A tryptophan lies in a loop between a helix and a strand of the target, a YCII-related domain-containing protein from Spirosoma. The binder reviewed here, a nanobody (VHH), was placed against that helix and strand. All structures were modelled, and every change in binding was a computed prediction that no measurement confirmed.

Target sequence: MKYVIHAYDHPASLDRRMAVRPAHLDYVRQLKANGQFILGGALLDPDGQMIGSMLMLELESDEQLRQYLLTDPYIVERVWDRIDVKPFRQADV

Starting binder: QVQLVESGGGLVQAGGSLRLSCAASGRTDNIEHMGWFRQAPGKEREFVAVVYFSSEKTDYAHSVKGRFTISRDNAKNTVYLQMNSLKPEDTAVYYCAVGKDIVKYTLKFYWGQGTQVTVSS

Predicted starting complex, target first:
């Protein structure tokens, strides 16, 4: 199952985001190596500053989704305040 | 809108036990899970244990399986972490965390201020 994740940073958390970002990217590289990462990146405000994230993941079970939500460095180090997670079907185009 | 208060930390000798408590208050409706995370000096915060409220399923970090037990008191919106066979590497600040369903498909995370656990050799 594909999932689309929109994550929203805590207010005034950019310094924390930059400090945690190497750990987050290492974790995402592990997801990619396991075939679980499709694409993702930072959401930007109009001035080009990072304010959140978008990720698309390929997960085989609700347990894998739950494990992701307990593990991502941006969650456990309080960069993200809240997360929208939706099942996703890619259009045939 | 959820306040979390941890208690039960302290200093203990290796092989000993501690019981941590986390009480949730305020807007405690729609809690999806409660759990424990820990952070040792100079390390990233890591998952320890979780209980999911609807299913009552529990899960643990590999490093604590068989030694730690998470439990829940439904009447008090309180979770407990029973920590047995403690090791010096369990020394950390332990944080309570809540994931709350605020709308369908959206989780918001709330964190306590943490309680220190120190395991001496």
């Amino acid at each position: 199952m594909k999932y689309v994740i929109h994550a929203y940073d805590h207010p005034a958390s950019l310094d924390r985001r930059m400090a945690v970002r190497p750990a987050h990217l290492d974790y995402v590289r592990q997801l990619k190596a396991n075939g679980q990462f499709i694409l993702g990146g930072a959401l930007l405000d109009p001035d080009g500053q990072m304010i959140g994230s978008m990720l698309m993941l390929e997960l085989e079970s609700d347990e894998q989704l739950r494990q992701y939500l307990l593990t991502d460095p941006y969650i456990v180090e309080r960069v993200w305040d809240r997360i929208d997670v939706k099942p996703f079907r890619q259009a045939d185009v | 809108q959820v306040q979390l208060v941890e208690s039960g930390g302290g200093l203990v000798q290796a092989g000993g036990s501690l019981r941590l408590s986390c009480a949730a208050s305020g807007r405690t409706d729609n809690i999806e899970h409660m759990g424990w995370f820990r952070q040792a000096p100079g390390k990233e915060r890591e998952f320890v244990a979780v209980v999911y409220f609807s299913s009552e399923k529990t899960d643990y970090a590999h490093s604590v399986k068989g030694r730690f037990t998470i439990s829940r008191d439904n009447a008090k919106n309180t979770v407990y972490l029973q920590m047995n066979s403690l090791k010096p590497e369990d020394t950390a600040v332990y944080y309570c965390a809540v994931g709350k369903d605020i709308v369908k498909y959206t989780l918001k995370f709330y964190w306590g201020q943490g309680t220190q656990v120190t395991v001496s050799s």

Numbering runs sequentially along each chain, without an antibody scheme. At the start, binder framework residues F37, F47 and W111 covered the hydrophobic patch around target L70 and V76, while CDR3 paired backbone to backbone with the target strand from D81 to V85. Each mutant was compared with the parent, the best design up to that point.

## Mutant 1: positions 50 and 105

The changes were V to F at position 50 in CDR2 and Y to F at position 105 in CDR3. V50 had rested on target L70, and Y105 had packed on target K86 and made a backbone hydrogen bond with V85. The mutant was predicted to bind far worse and was dropped. No reliable complex emerged, so crowding near target L70 was only a possible explanation.

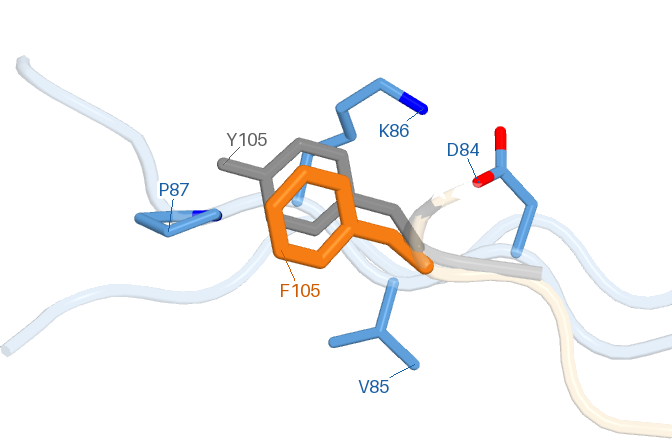
Y to F at position 105 near target V85 and K86, with the old side chain gray, the new one orange and target residues blue. Dashes in these pictures mark polar contacts in a single prediction; a bond that most other predictions lack is treated as absent in the text.

## Mutant 2: positions 33, 99 and 107

This mutant combined H to Y at position 33 in CDR1 with G to F at position 99 and L to I at position 107 in CDR3. H33 and G99 had lacked steady contacts, and L107 had hydrogen-bonded to target I83 through the backbone. The modelled interaction got much stronger, and this became the parent.

Y33 packed on target R66 and L69, F99 on L69 and I75, and I107 on L69 and I83, with its backbone bond intact. Covering this hydrophobic surface probably outweighed the loss of binder K108's salt bridge and F109's backbone bond to target D81, though no single change could be credited.

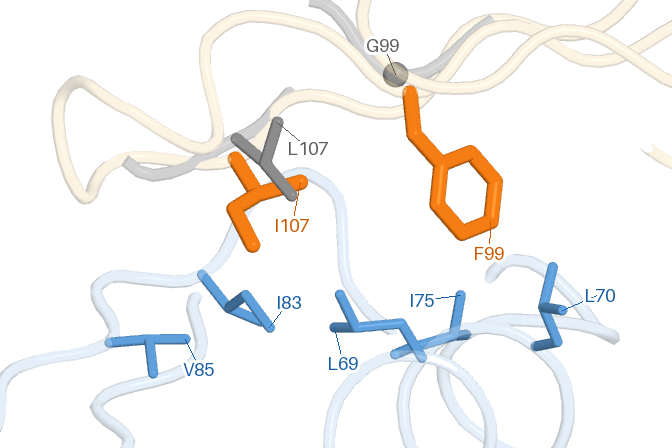
L to I at position 107 and G to F at position 99, near target L69, I75 and I83.

## Mutant 3: positions 33 and 52

Y to A at position 33 came with Y to R at position 52 in CDR2. Both tyrosines had packed on target R66, with Y33 also reaching L69 and Y52 reaching L70. The calculation strongly disfavored the pair, and the parent stayed. A33 made no lasting contact, and R52 set a positive charge against target R66. Lost packing and repulsion both plausibly contributed.

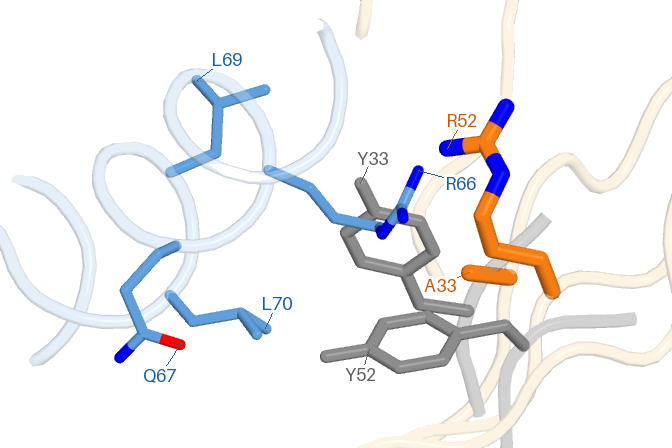
Y to R at position 52 and Y to A at position 33, near target R66, L69 and L70.

## Mutant 4: positions 106 and 107

CDR3 received T to D at position 106 and I to S at position 107. T106 had hydrogen-bonded to target D84, while I107 had packed on target L69 and I83 and paired with the I83 backbone. The result was expected to be a much weaker binder and was discarded. Its placement was uncertain, but aspartate might have repelled target D84, and serine offered little hydrophobic surface.

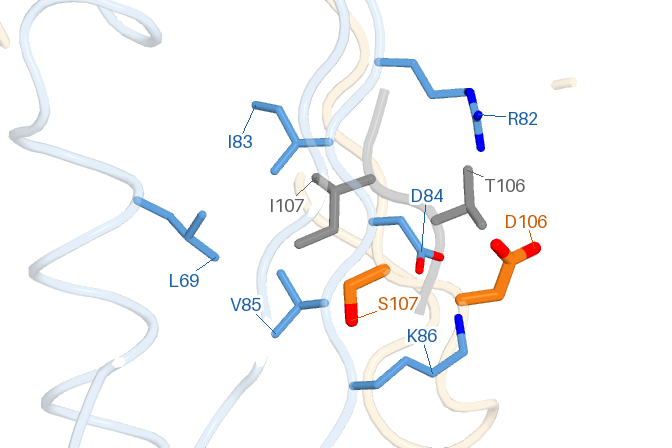
I to S at position 107 and T to D at position 106, near target L69, I83 and D84.

## Mutant 5: positions 105 and 108

Here the changes were Y to M at position 105 and K to E at position 108. Y105 had lain along target V85, K86 and P87, whereas K108 had only grazed target D81 and R82. Predicted binding was about level, so the parent was retained. M105 kept the backbone bond to target V85 and the packing on K86, and E108 stayed peripheral. Neither original side chain appeared essential.

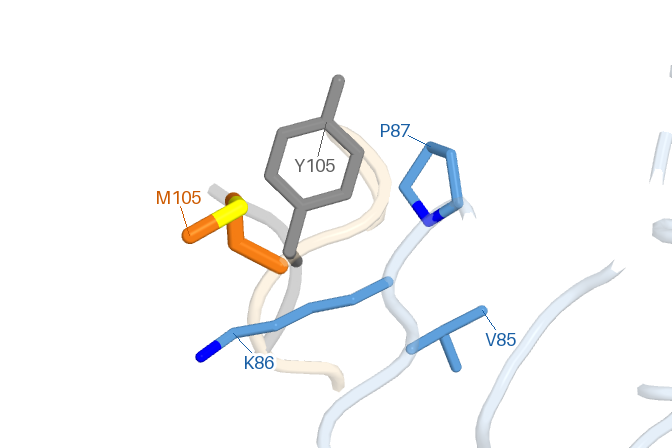
Y to M at position 105, beside target V85, K86 and P87.

## Mutant 6: positions 59 and 109

D to T at position 59 in CDR2 accompanied F to Y at position 109 in CDR3. D59 had hydrogen-bonded to target Q67, and F109 had nestled among target I75, W80, D81, R82 and I83. Together they were expected to hurt greatly, and neither was kept. T59 lost the hydrogen bond. Y109 gained a backbone bond to target D81 but packed only on I75 and I83, suggesting that the hydroxyl fitted this pocket poorly.

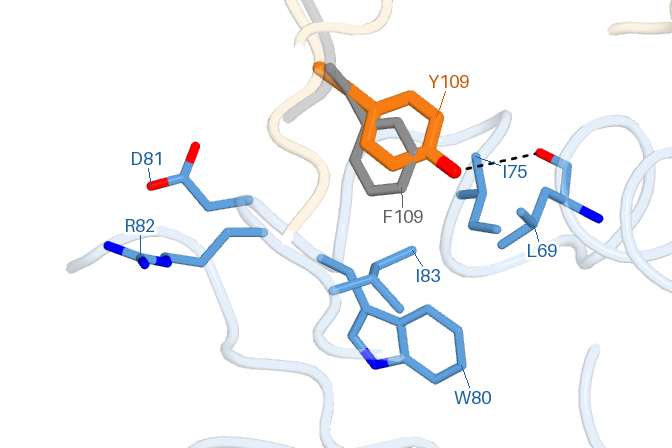
F to Y at position 109, among target I75, W80 and I83.

## Mutant 7: positions 102 and 109

Next came I to A at position 102 in CDR3 and F to I at position 109. I102 had brushed target L69, and F109 had filled the pocket beside target W80. The modelled interaction got weaker, leaving the parent in place. A102 had no stable contact, and I109 packed only on target I83, with a backbone bond to D81. Binder Y33 and F99 also left target L69, so the loosening seemed to spread.

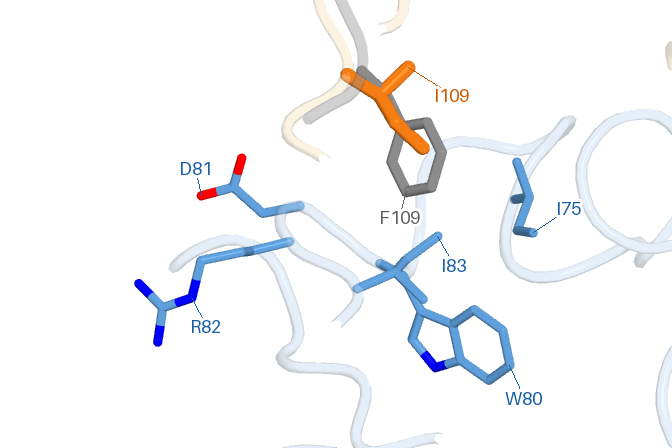
F to I at position 109, near target I75, W80 and I83.

## Mutant 8: positions 102 and 109

The same sites took I to F at position 102 and F to S at position 109, replacing the light touch on target L69 and the ring beside target W80. This mutant was predicted to bind much worse and was set aside. F102 did pack on target L69, but S109 scarcely reached W80 and D81. The added contact apparently could not offset an emptied pocket and binder Y33's shift toward target L70.

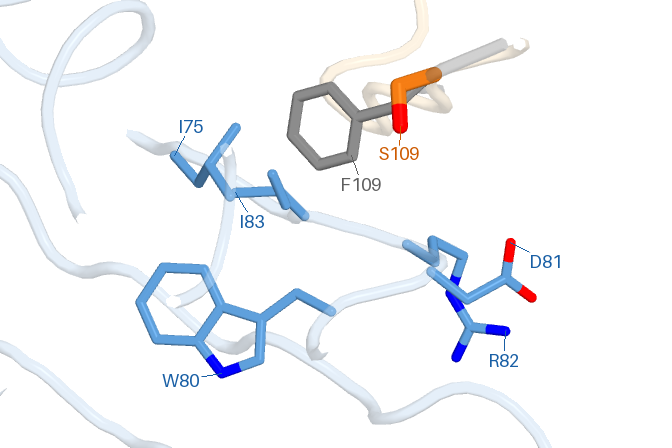
F to S at position 109, near target W80, D81 and I83.

## Mutant 9: positions 99, 107 and 109

The changes were F to L at position 99, I to L at position 107 and F to Y at position 109. F99 had covered target L69 and I75, I107 had covered L69 and I83, and F109 had sat between I75 and the strand. The calculation disfavored the combination, and the parent stood.

L99 hardly met target L69, while L107 kept L69 and its backbone bond. Y109 touched target I75 and hydrogen-bonded to the L69 backbone. That polar bond probably did not repay the thinner packing.

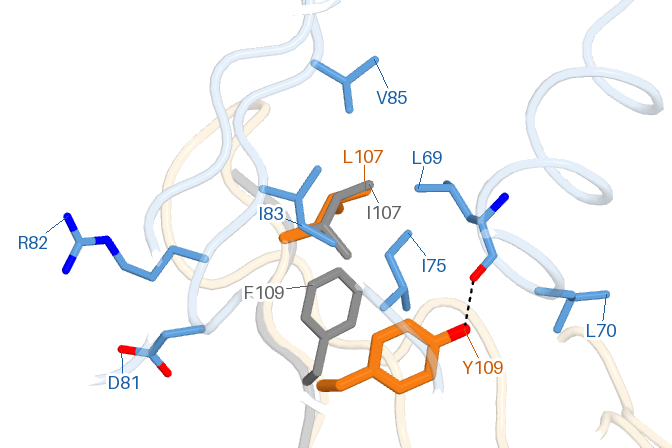
F to Y at position 109 and I to L at position 107, near target L69, I75 and I83.

## Mutant 10: positions 99 and 109

F to L at position 99 was paired with F to I at position 109, replacing the rings that had shared target I75 and separately reached L69 and W80. The modelled interaction got far weaker, and the pair was dropped. L99 retained only target L69, and I109 only I75. The smaller side chains likely covered too little, despite a new salt bridge from binder E32 to target R66.

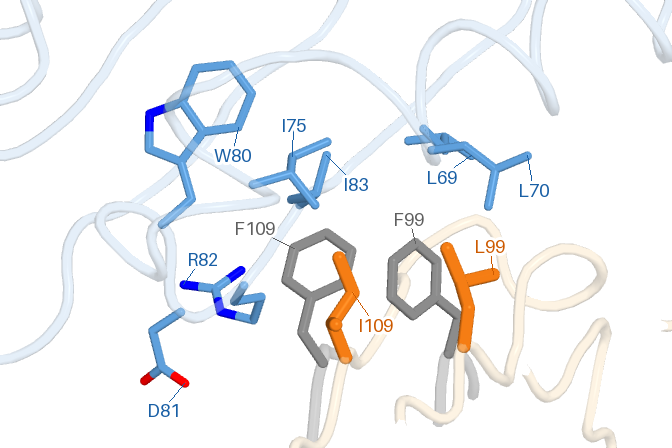
F to I at position 109 and F to L at position 99, near target L69, I75 and W80.

## Mutant 11: positions 99 and 107

This mutant carried F to V at position 99 and I to E at position 107. Both old residues had packed on target L69, with F99 extending to I75 and I107 to I83. It was expected to be a far weaker binder and went no further. No dependable pose was found, although a carboxylate would presumably have been costly to bury on that nonpolar surface.

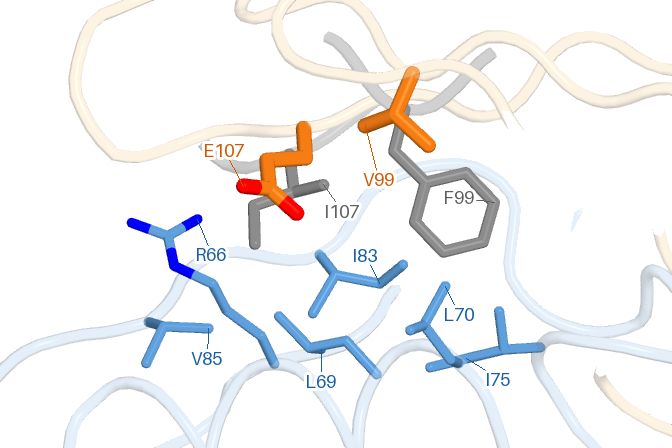
I to E at position 107 and F to V at position 99, near target L69, I75 and I83.

## Mutant 12: positions 33 and 104

Y to F at position 33 was joined by K to P at position 104 in CDR3. Y33 had packed on target R66 and L69, and K104 had had no steady partner. The mutant was predicted to bind better and became the parent. F33 moved onto target L70, and binder K108 regained its salt bridge to target D81. P104 made no steady contact but may have stiffened the loop. The contributions could not be separated.

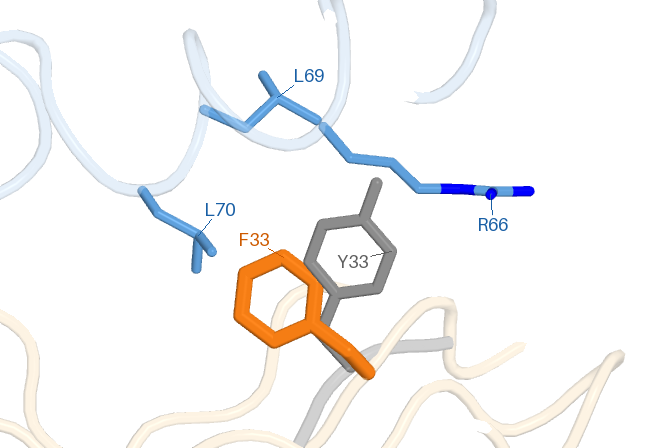
Y to F at position 33, near target R66, L69 and L70.

## Mutant 13: positions 33 and 101

F to Y at position 33 came with D to F at position 101 in CDR3. F33 had rested on target L70, while D101 had made no regular contact. The calculation saw little difference, and the parent remained. Y33 returned to target R66 and L69, and F101 found no partner. Either ring therefore seemed acceptable at position 33, which cautioned against crediting the previous gain to F33 alone.

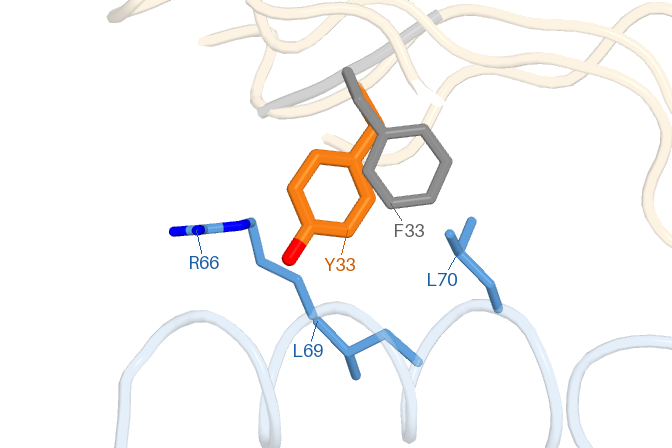
F to Y at position 33, near target R66, L69 and L70.

## Mutant 14: positions 32 and 101

E to Y at position 32 in CDR1 was combined with D to F at position 101. Neither old residue had held a steady contact. The calculation favored this mutant, which became the parent with both changes. Y32 packed on target R66 and L69, the surface that binder residue 33 had left for L70. Since F101 again found no partner, the tyrosine was the likelier contributor, although it was never tested alone.

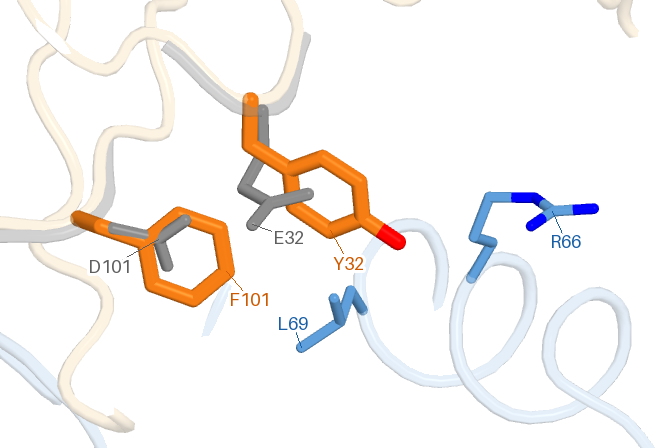
E to Y at position 32 and D to F at position 101, shown with target R66 and L69.

## Mutant 15: positions 52, 105 and 107

The changes were Y to F at position 52, Y to F at position 105 and I to T at position 107. Y52 had packed on target R66, Y105 on V85 and K86, and I107 on L69, and the last two had also paired with the strand. Predicted binding was far worse, so none was kept. Without a trustworthy pose the cause was unclear, though threonine resembled the other polar replacements at position 107.

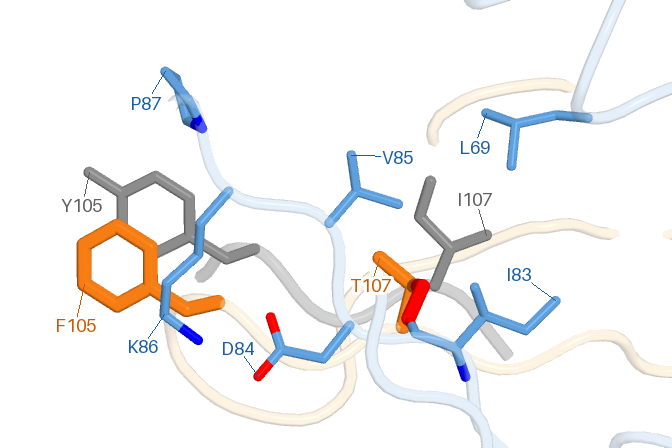
Y to F at position 105 and I to T at position 107, near target L69, I83, V85 and K86.

## Mutant 16: positions 104 and 109

P to Y at position 104 accompanied F to R at position 109. P104 had skimmed target D84, and F109 had occupied the pocket by W80, with a backbone bond to D81. The pair was expected to hurt severely and was not adopted. The binder could not be placed reliably. A charge in a largely hydrophobic pocket and a more flexible loop were both possible causes.

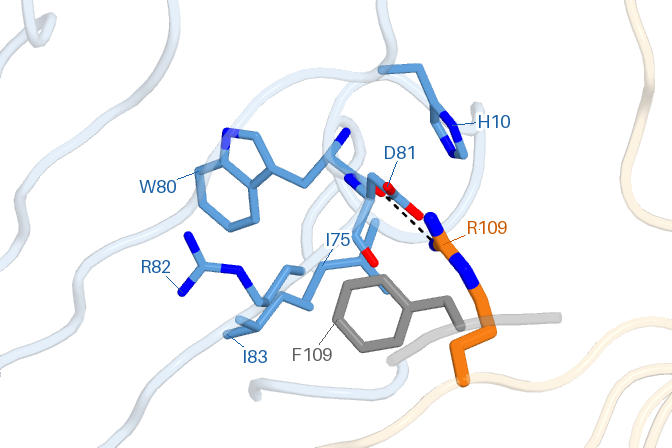
F to R at position 109, near target I75, W80 and I83.

## Mutant 17: positions 33 and 109

F to S at position 33 and F to P at position 109 replaced the rings on target L70 and beside target W80. The modelled interaction got much weaker, and the parent held. The binder shifted, with S33 grazing target A19 and P109 packing on D15, outside the original site. Removing both rings together may have left too little to hold the pose.

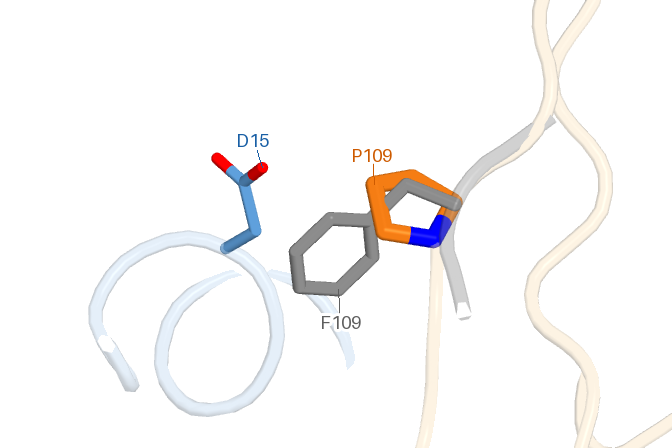
F to P at position 109 near target D15, with the old binder laid onto the new pose.

## Mutant 18: positions 33 and 99

This mutant had F to W at position 33 and F to T at position 99. F33 had touched target L70, and F99 had spanned L69 and I75. It was strongly disfavored by the calculation and was dropped. W33 still packed on target L70, but T99 made no steady contact, and binder Y32 left target R66 and L69. Uncovering L69 was a likely cost, and the larger tryptophan may also have displaced its neighbor.

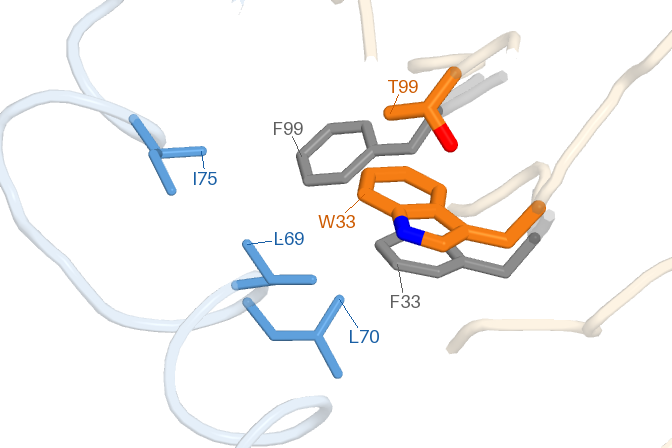
F to W at position 33 and F to T at position 99, near target L69, L70 and I75.

## Mutant 19: positions 57, 105 and 109

The changes were K to S at position 57 in CDR2, Y to G at position 105 and F to P at position 109. K57 had had no steady contact, Y105 had lain on target V85 and K86, and F109 had filled the pocket by W80. Predicted binding was roughly unchanged, and the parent was kept.

S57 had no partner, G105 preserved the backbone bond to target V85, and P109 packed only on I83. The contacts did not explain why so much lost packing was tolerated, but F109 was evidently not indispensable in every setting.

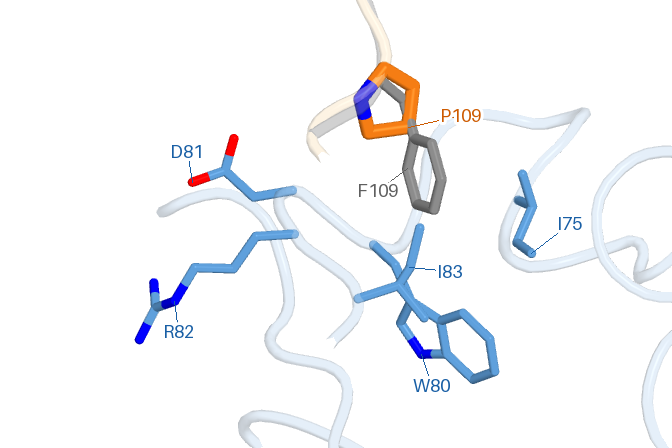
F to P at position 109, near target I75, W80 and I83.

## The resulting design

Mutant 14 was the best overall. It was predicted to bind far better than the start, with a confidently modelled interface, and differed from it by Y32, F33, F99, F101, P104 and I107.

Final binder: QVQLVESGGGLVQAGGSLRLSCAASGRTDNIYFMGWFRQAPGKEREFVAVVYFSSEKTDYAHSVKGRFTISRDNAKNTVYLQMNSLKPEDTAVYYCAVFKFIVPYTIKFYWGQGTQVTVSS

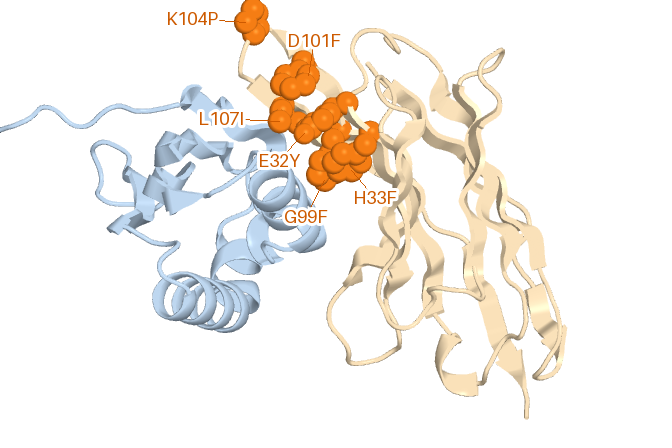
The final complex, with the target pale blue, the binder pale orange and side chains that differ from the start as orange spheres.

The predictions favored broad hydrophobic coverage of target L69, L70 and I75. On the binder, that meant aromatic rings at positions 32 and 33, phenylalanine at 99 and an aliphatic residue such as isoleucine at 107. Phenylalanine was the safest choice at 109, beside target W80 and I83, despite the one tolerated proline. Binder F37, F47 and W111 supplied untested framework packing around target L70 and V76.

Along the target strand, the favored designs kept backbone pairing from binder 105 and 107 to target V85 and I83, while the side chains at 105 and 108 seemed more forgiving. They also retained hydrogen bonds from binder D59 to target Q67 and from T106 to D84. The calculation disfavored mutants with smaller residues at 33 or 99, polar residues at 107 or 109, or like charges facing target R66 or D84. Because changes always came in groups, these preferences remained inferences from recurring patterns.